The target is a DUF7673 family protein from Roseateles sp.

Target sequence: MSKKPSAACVLQPHEPMLVQQAEWACRAKDATALAGPAYERLLSLVETGRDSGQLGGVAAFVAATVGLHHFDIYDLRALDVEHSDDVLVCLDAIRWGKCHIADLVPDGFARAYQAAVDWGYAAAV

Starting nanobody (VHH), numbered sequentially along the chain: EVQLVESGGGVVQPGGSLRLSCVASRITYRLNLMAWYRQTPGNQRDWLATIFGFGYTFYADSVKGRFTVSRDNAKNTVYLQMNSLRPEDTALYYCRDLVRDYWGQGTLVTVSS

A model of the two together, with the target as the first chain:
């Protein structure tokens, strides 16, 4: 039970910054590793799926990741759990900003652009 | 309604360079996904390059390595740098807003000796 707290341990917070930075780096790495597969699933869904209200929300998210449309955050309530989970995984990686999420999948920018075109958010070239 | 305005066209010799600019007529309209096209007489407009709002770019194979699309978001301006120009680059050059599907009026580039 008792560690002997020295006054130096209690009064020396100089190491918490290094521990915090290491913890955040780990979280960023883990989030980024999960985001590639999650983004791939969302891209594949809109590329192969049917027109439905649910797929419109996923397409809006994909377009938003490349700045071509807005994504209403309350649309998460309308998505099936597996799709909204993938959106949350992508958002976690996006907030850490280690790289652009579309760089985590093959041809991600071109695919996100095409999804935006298919859903009417941008003109085809 | 927004108008796109191209500028920077002119007459240059083969091997020369030009930089085209594209701006919106309304100061409050922020350019987003933008593209450059060109058109020769009797032909459809050909796509050359596209740039996303955050700077990612695509190019047609015909201009890769010679043309560079870029942007300055502080000036709300998109550019097309054209190097190593050839007579077949002679055309009317257009910018296009791919989100709202607006076109400019075009700026003429003539490459001749």

All structures and outcomes here are computed predictions, not measurements.

What happens when the binder has lysine in place of Asn32 and histidine in place of Tyr56?

Result: Predicted affinity increases. In CDR1, Asn32's hydrogen bond to the backbone of target Gly67 gives way to a glancing contact, while in CDR2 histidine rests against target Phe109 as tyrosine did. These contacts do not explain the gain. Both swaps enter the parent sequence, on which further swaps are made.

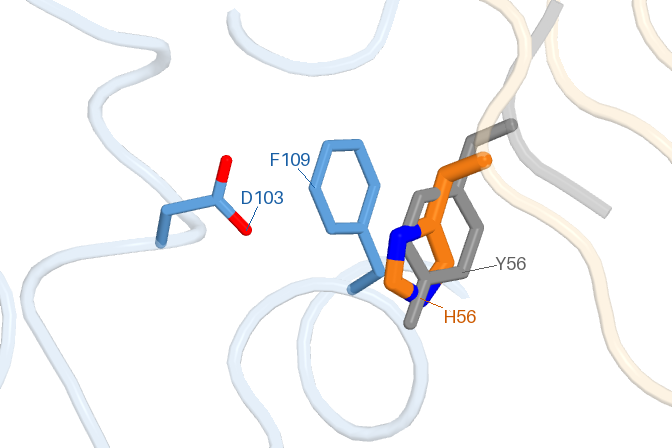
Histidine (orange) in place of Tyr56 (gray), with target Asp103 and Phe109 (blue). Throughout, dashed lines are the polar contacts of just the one model drawn; the text follows the consensus of the predictions, so the two can differ.

How does the binder fare with phenylalanine in place of Leu33 and tryptophan in place of Phe52?

Result: It greatly underperforms the parent sequence in silico. Leu33 normally meets target Leu68 and Tyr113, and Phe52 in CDR2 meets target Val66, Phe109 and Tyr113. With both enlarged, no reliable binding arrangement emerges, perhaps because this hydrophobic patch becomes crowded.

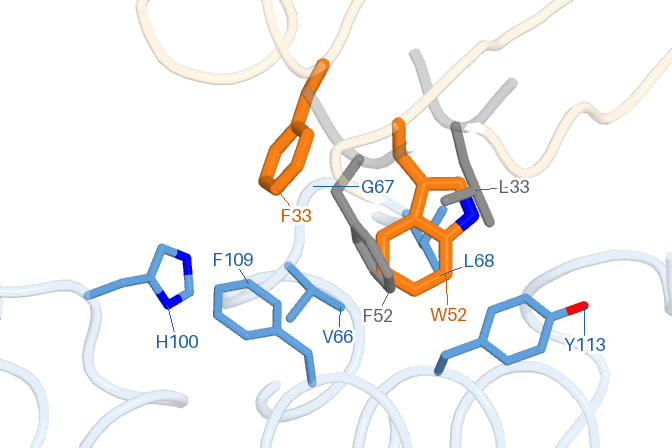
Tryptophan in place of Phe52 and phenylalanine in place of Leu33, near target Val66, Leu68, Phe109 and Tyr113.

What does leucine in place of Phe58 do in CDR2?

Result: The swap is predicted to weaken binding. The ring lies against target Phe109 and Ala110, whereas leucine keeps no lasting contact, probably for lack of reach. A new contact between binder Leu98 and target Tyr113 does not make up the difference.

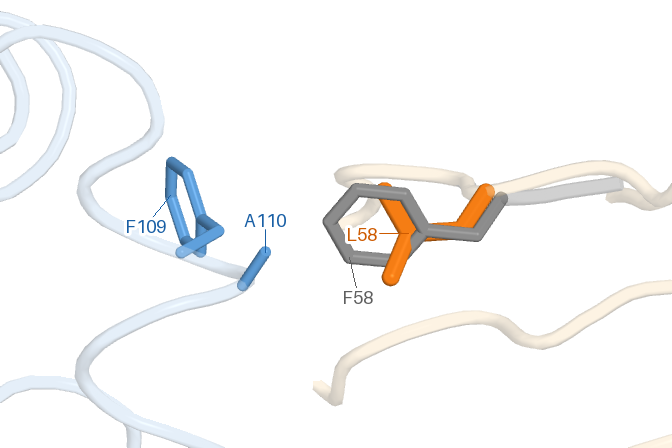
Leucine in place of Phe58, beside target Phe109 and Ala110.

What follows from valine in place of Phe52 and leucine in place of Val99?

Result: The calculation strongly disfavors this design. Its position on the target becomes uncertain. Val99 in CDR3 only grazes target Leu68 and Tyr121 in the parent sequence, so losing the well-packed Phe52 ring seems the likelier cause, though the swaps are not separated.

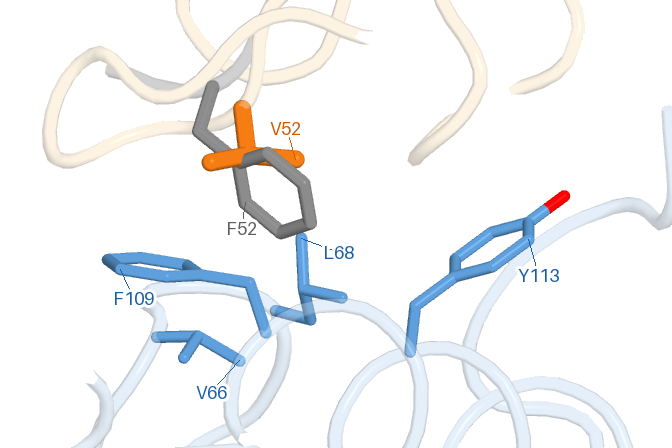
Valine in place of Phe52, overlaid on the parent pose with target Val66, Leu68, Phe109 and Tyr113.

What if tyrosine returns in place of His56?

Result: Predicted affinity decreases sharply. Histidine sits against target Phe109, but the tyrosine design cannot be placed with confidence. This isolates one of the first two swaps: with Lys32 present, histidine is much preferred, possibly because its smaller polar ring fits better beside that helix residue.

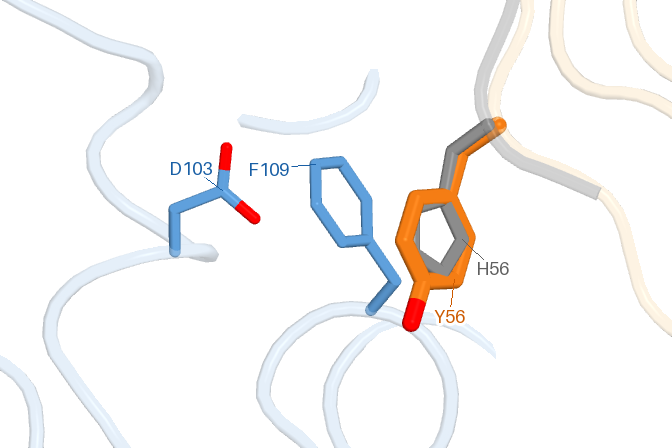
Tyrosine in place of His56, near target Asp103 and Phe109.

How does tyrosine in place of His56 combine with isoleucine in place of Leu98?

Result: This design is expected to be a far weaker binder. In the parent sequence, Leu98 of CDR3 forms a backbone-to-backbone hydrogen bond with target Ala123 and nestles against target Ala123 and Val125. The new design finds no convincing fit, but tyrosine alone has that effect, so isoleucine's share is unknown.

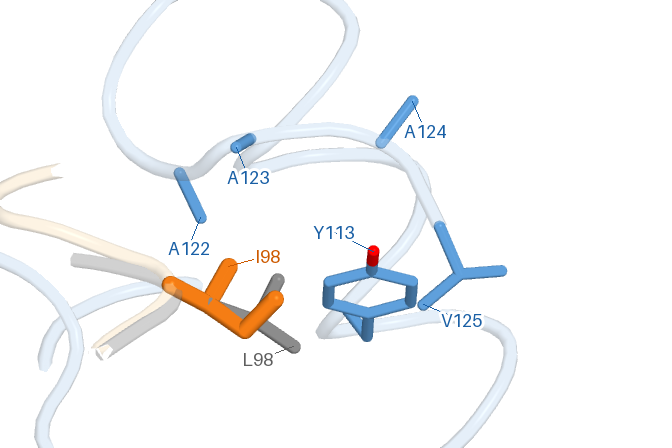
Isoleucine in place of Leu98, overlaid on the parent pose with target Tyr113, Ala123 and Val125.

What is the effect of glycine in place of Leu33?

Result: The swap is heavily disfavored by the calculation. Glycine removes the side chain that touches target Leu68 and Tyr113, and no dependable complex is predicted. Lost hydrophobic packing and a looser CDR1 are both plausible reasons.

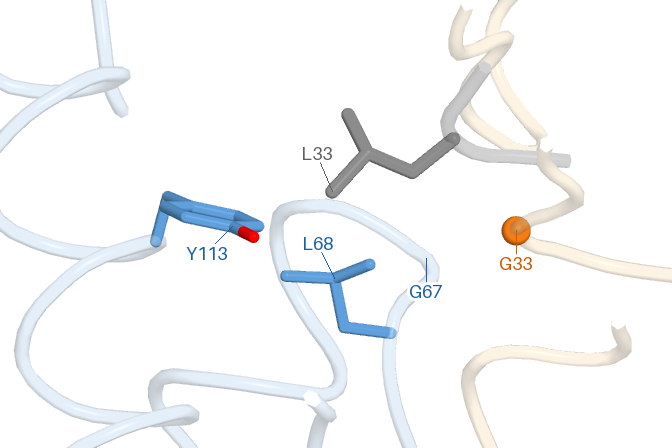
Glycine in place of Leu33, with target Gly67, Leu68 and Tyr113.

How does CDR3 respond to phenylalanine in place of Leu98?

Result: Binding is predicted to weaken greatly. Leucine fits against target Ala123 and Val125, while the phenylalanine design has no well-defined placement. Both residues are hydrophobic, which suggests that shape matters beside the target's C-terminal tail.

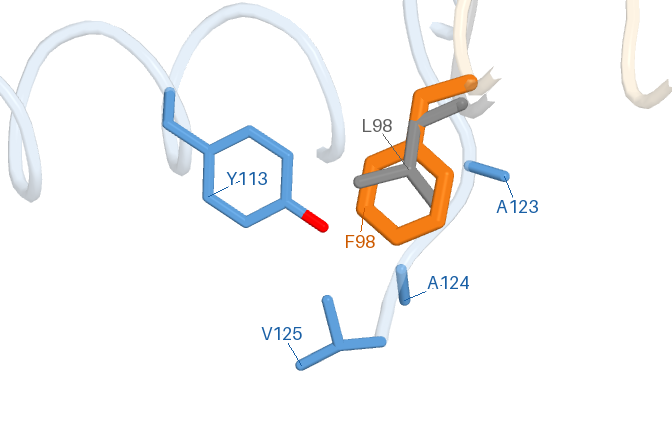
Phenylalanine in place of Leu98, overlaid on the parent pose with target Tyr113, Ala123, Ala124 and Val125.

What about asparagine in place of His56 with phenylalanine in place of Arg96?

Result: The design underperforms by a wide margin in silico. Asparagine lacks the ring that meets target Phe109, and a phenylalanine side chain cannot hydrogen-bond to the backbone of target Ala124, the partner of Arg96 in CDR3. The modelled complex is unreliable, and either loss could be responsible.

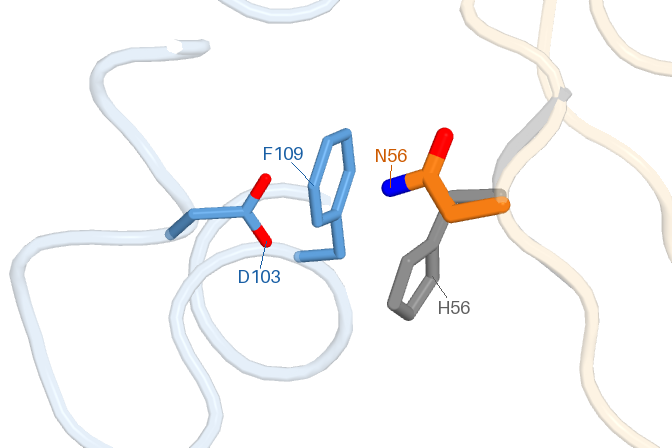
Asparagine in place of His56, overlaid on the parent pose with target Asp103 and Phe109.

What comes of threonine in place of His56 and lysine in place of Val99?

Result: A much weaker binder is expected. Threonine gives up the ring against target Phe109, and lysine brings a charge to a position bordering target Leu68 and Tyr121. Either could be costly, but there is no trustworthy structure to show how.

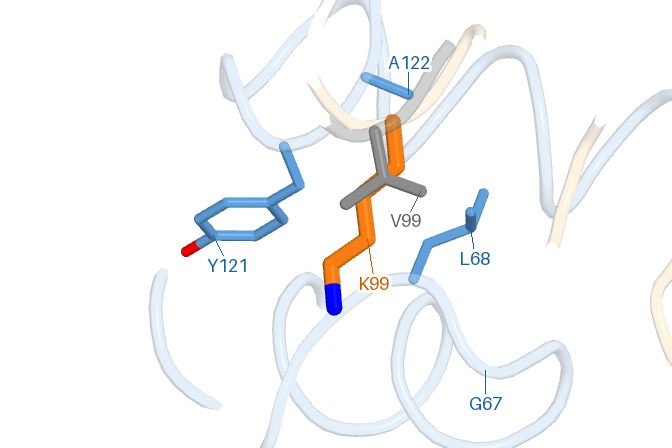
Lysine in place of Val99, near target Gly67, Leu68, Tyr121 and Ala122.

How does the binder fare with phenylalanine in place of Thr50?

Result: It outperforms the parent sequence in silico. Threonine at this CDR2 position only brushes target Val125, whereas phenylalanine presses against both that residue and target Tyr113. The ring appears to fill hydrophobic space between helix and tail. Phe50 joins the parent sequence.

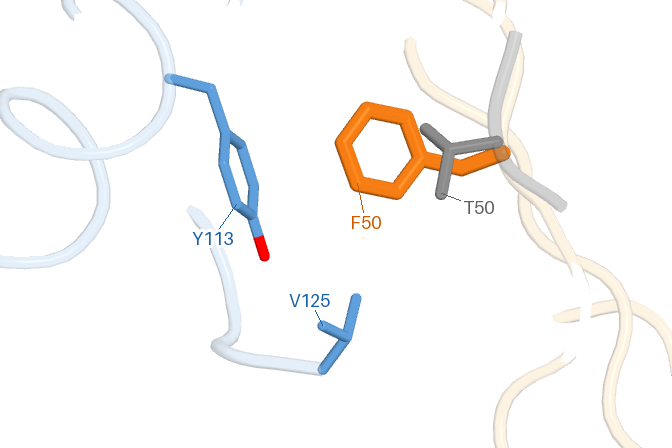
Phenylalanine in place of Thr50, with target Tyr113 and Val125.

What does phenylalanine in place of Leu33 do on its own?

Result: Predicted affinity decreases steeply. Phenylalanine contacts target Leu68 and Tyr113 just as leucine does, so the partners alone do not explain the drop. Taken with the glycine design, it suggests a site suited to a medium-sized aliphatic side chain.

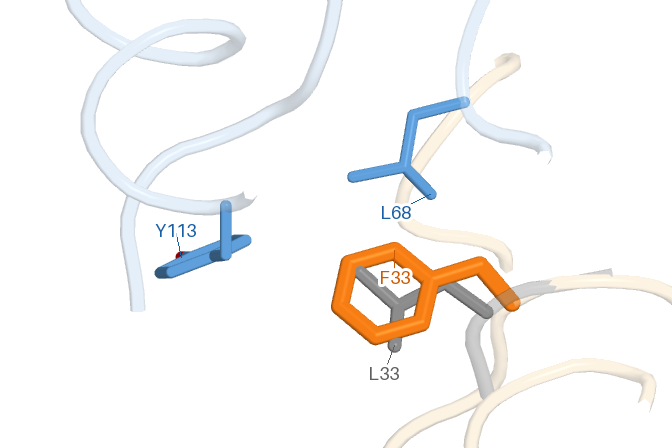
Phenylalanine in place of Leu33, beside target Leu68 and Tyr113.

What happens with isoleucine in place of Phe52 and alanine in place of Asp101?

Result: The pair is strongly disfavored by the calculation. The binder sits differently, with isoleucine keeping target Val66 but losing target Phe109 and Tyr113. In CDR3, Asp101's faint contact with target Ala123 also disappears. Lost aromatic packing probably matters more, although neither swap is tested alone.

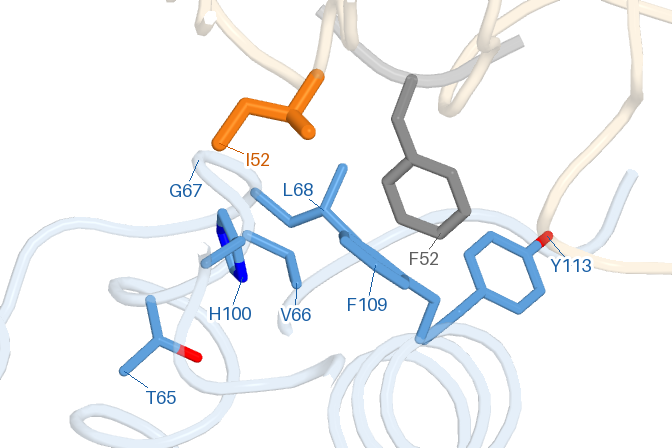
Isoleucine in place of Phe52, among target residues including Val66, Phe109 and Tyr113.

What is the effect of valine in place of Phe54?

Result: This swap is predicted to strengthen binding. In the parent sequence, this CDR2 phenylalanine leans only on target His100, while valine reaches target Phe109 as well. The compact side chain may settle between them more easily. Val54 is carried forward.

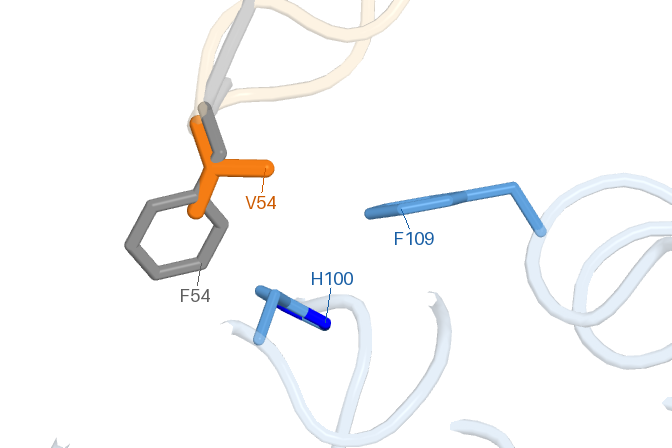
Valine in place of Phe54, with target His100 and Phe109.

How does proline in place of Leu98 affect the design?

Result: It underperforms badly in silico. The backbone hydrogen bond to target Ala123 survives, but the packing against target Ala123 and Val125 is gone. That bond alone seems insufficient, and proline may also constrain the loop.

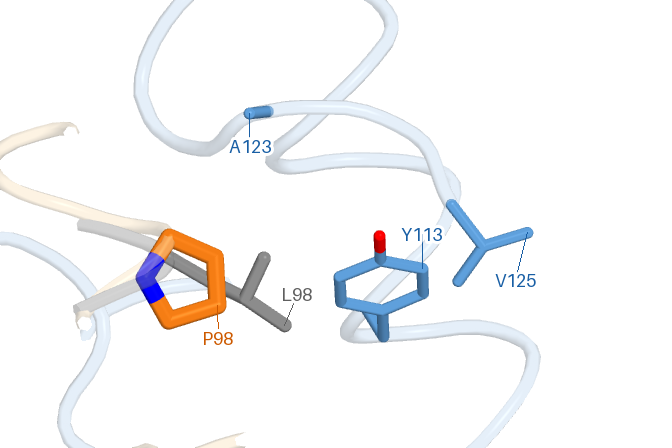
Proline in place of Leu98, near target Tyr113, Ala123 and Val125.

What follows from tyrosine in place of Phe52 and arginine in place of Leu98?

Result: Predicted affinity decreases greatly. Tyrosine adds a hydroxyl where Phe52 meets target Val66, Phe109 and Tyr113, and arginine puts a charge where Leu98 meets target Ala123 and Val125. No clear binding mode emerges. Added polarity at either largely nonpolar site could be the cause.

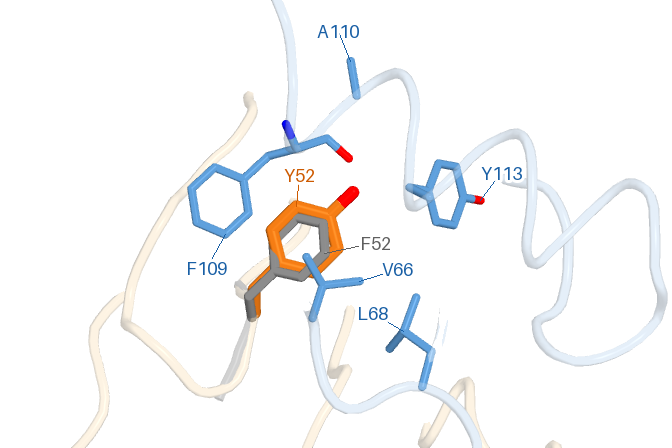
Tyrosine in place of Phe52, overlaid on the parent pose with target Val66, Leu68, Phe109 and Tyr113.

The best design carries Lys32, Phe50, Val54 and His56. It far outperforms the starting nanobody in silico, and its interface is predicted with confidence.

Final sequence: EVQLVESGGGVVQPGGSLRLSCVASRITYRLKLMAWYRQTPGNQRDWLAFIFGVGHTFYADSVKGRFTVSRDNAKNTVYLQMNSLRPEDTALYYCRDLVRDYWGQGTLVTVSS

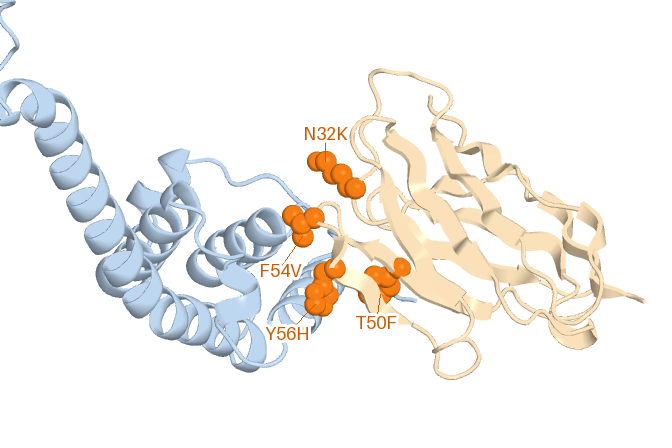
The final complex, with the target pale blue, the binder pale orange and the side chains that differ from the start as orange spheres.

The predictions favor a binder that covers the target's hydrophobic surface at Val66, Leu68, Phe109 and Tyr113 while holding its tail from Ala123 to Val125. CDR2 supplies much of that cover, with phenylalanines at binder positions 50, 52 and 58, a compact valine at 54 and, alongside Lys32, histidine at 56. Leucine is preferred at binder positions 33 and 98. The tail is held by hydrogen bonds to its backbone from binder Arg96 and Leu98, and by packing from Leu98, Phe50 and framework Trp47.

The calculations argue against enlarging or shrinking either leucine, removing the ring at 58, or restoring tyrosine at 56 with Lys32 present. Every design that replaces Phe52 or Arg96, or adds a positive charge at 98 or 99, is also disfavored, though each includes a second swap. Overall, they favor side chains sized to each site over hydrophobic bulk alone.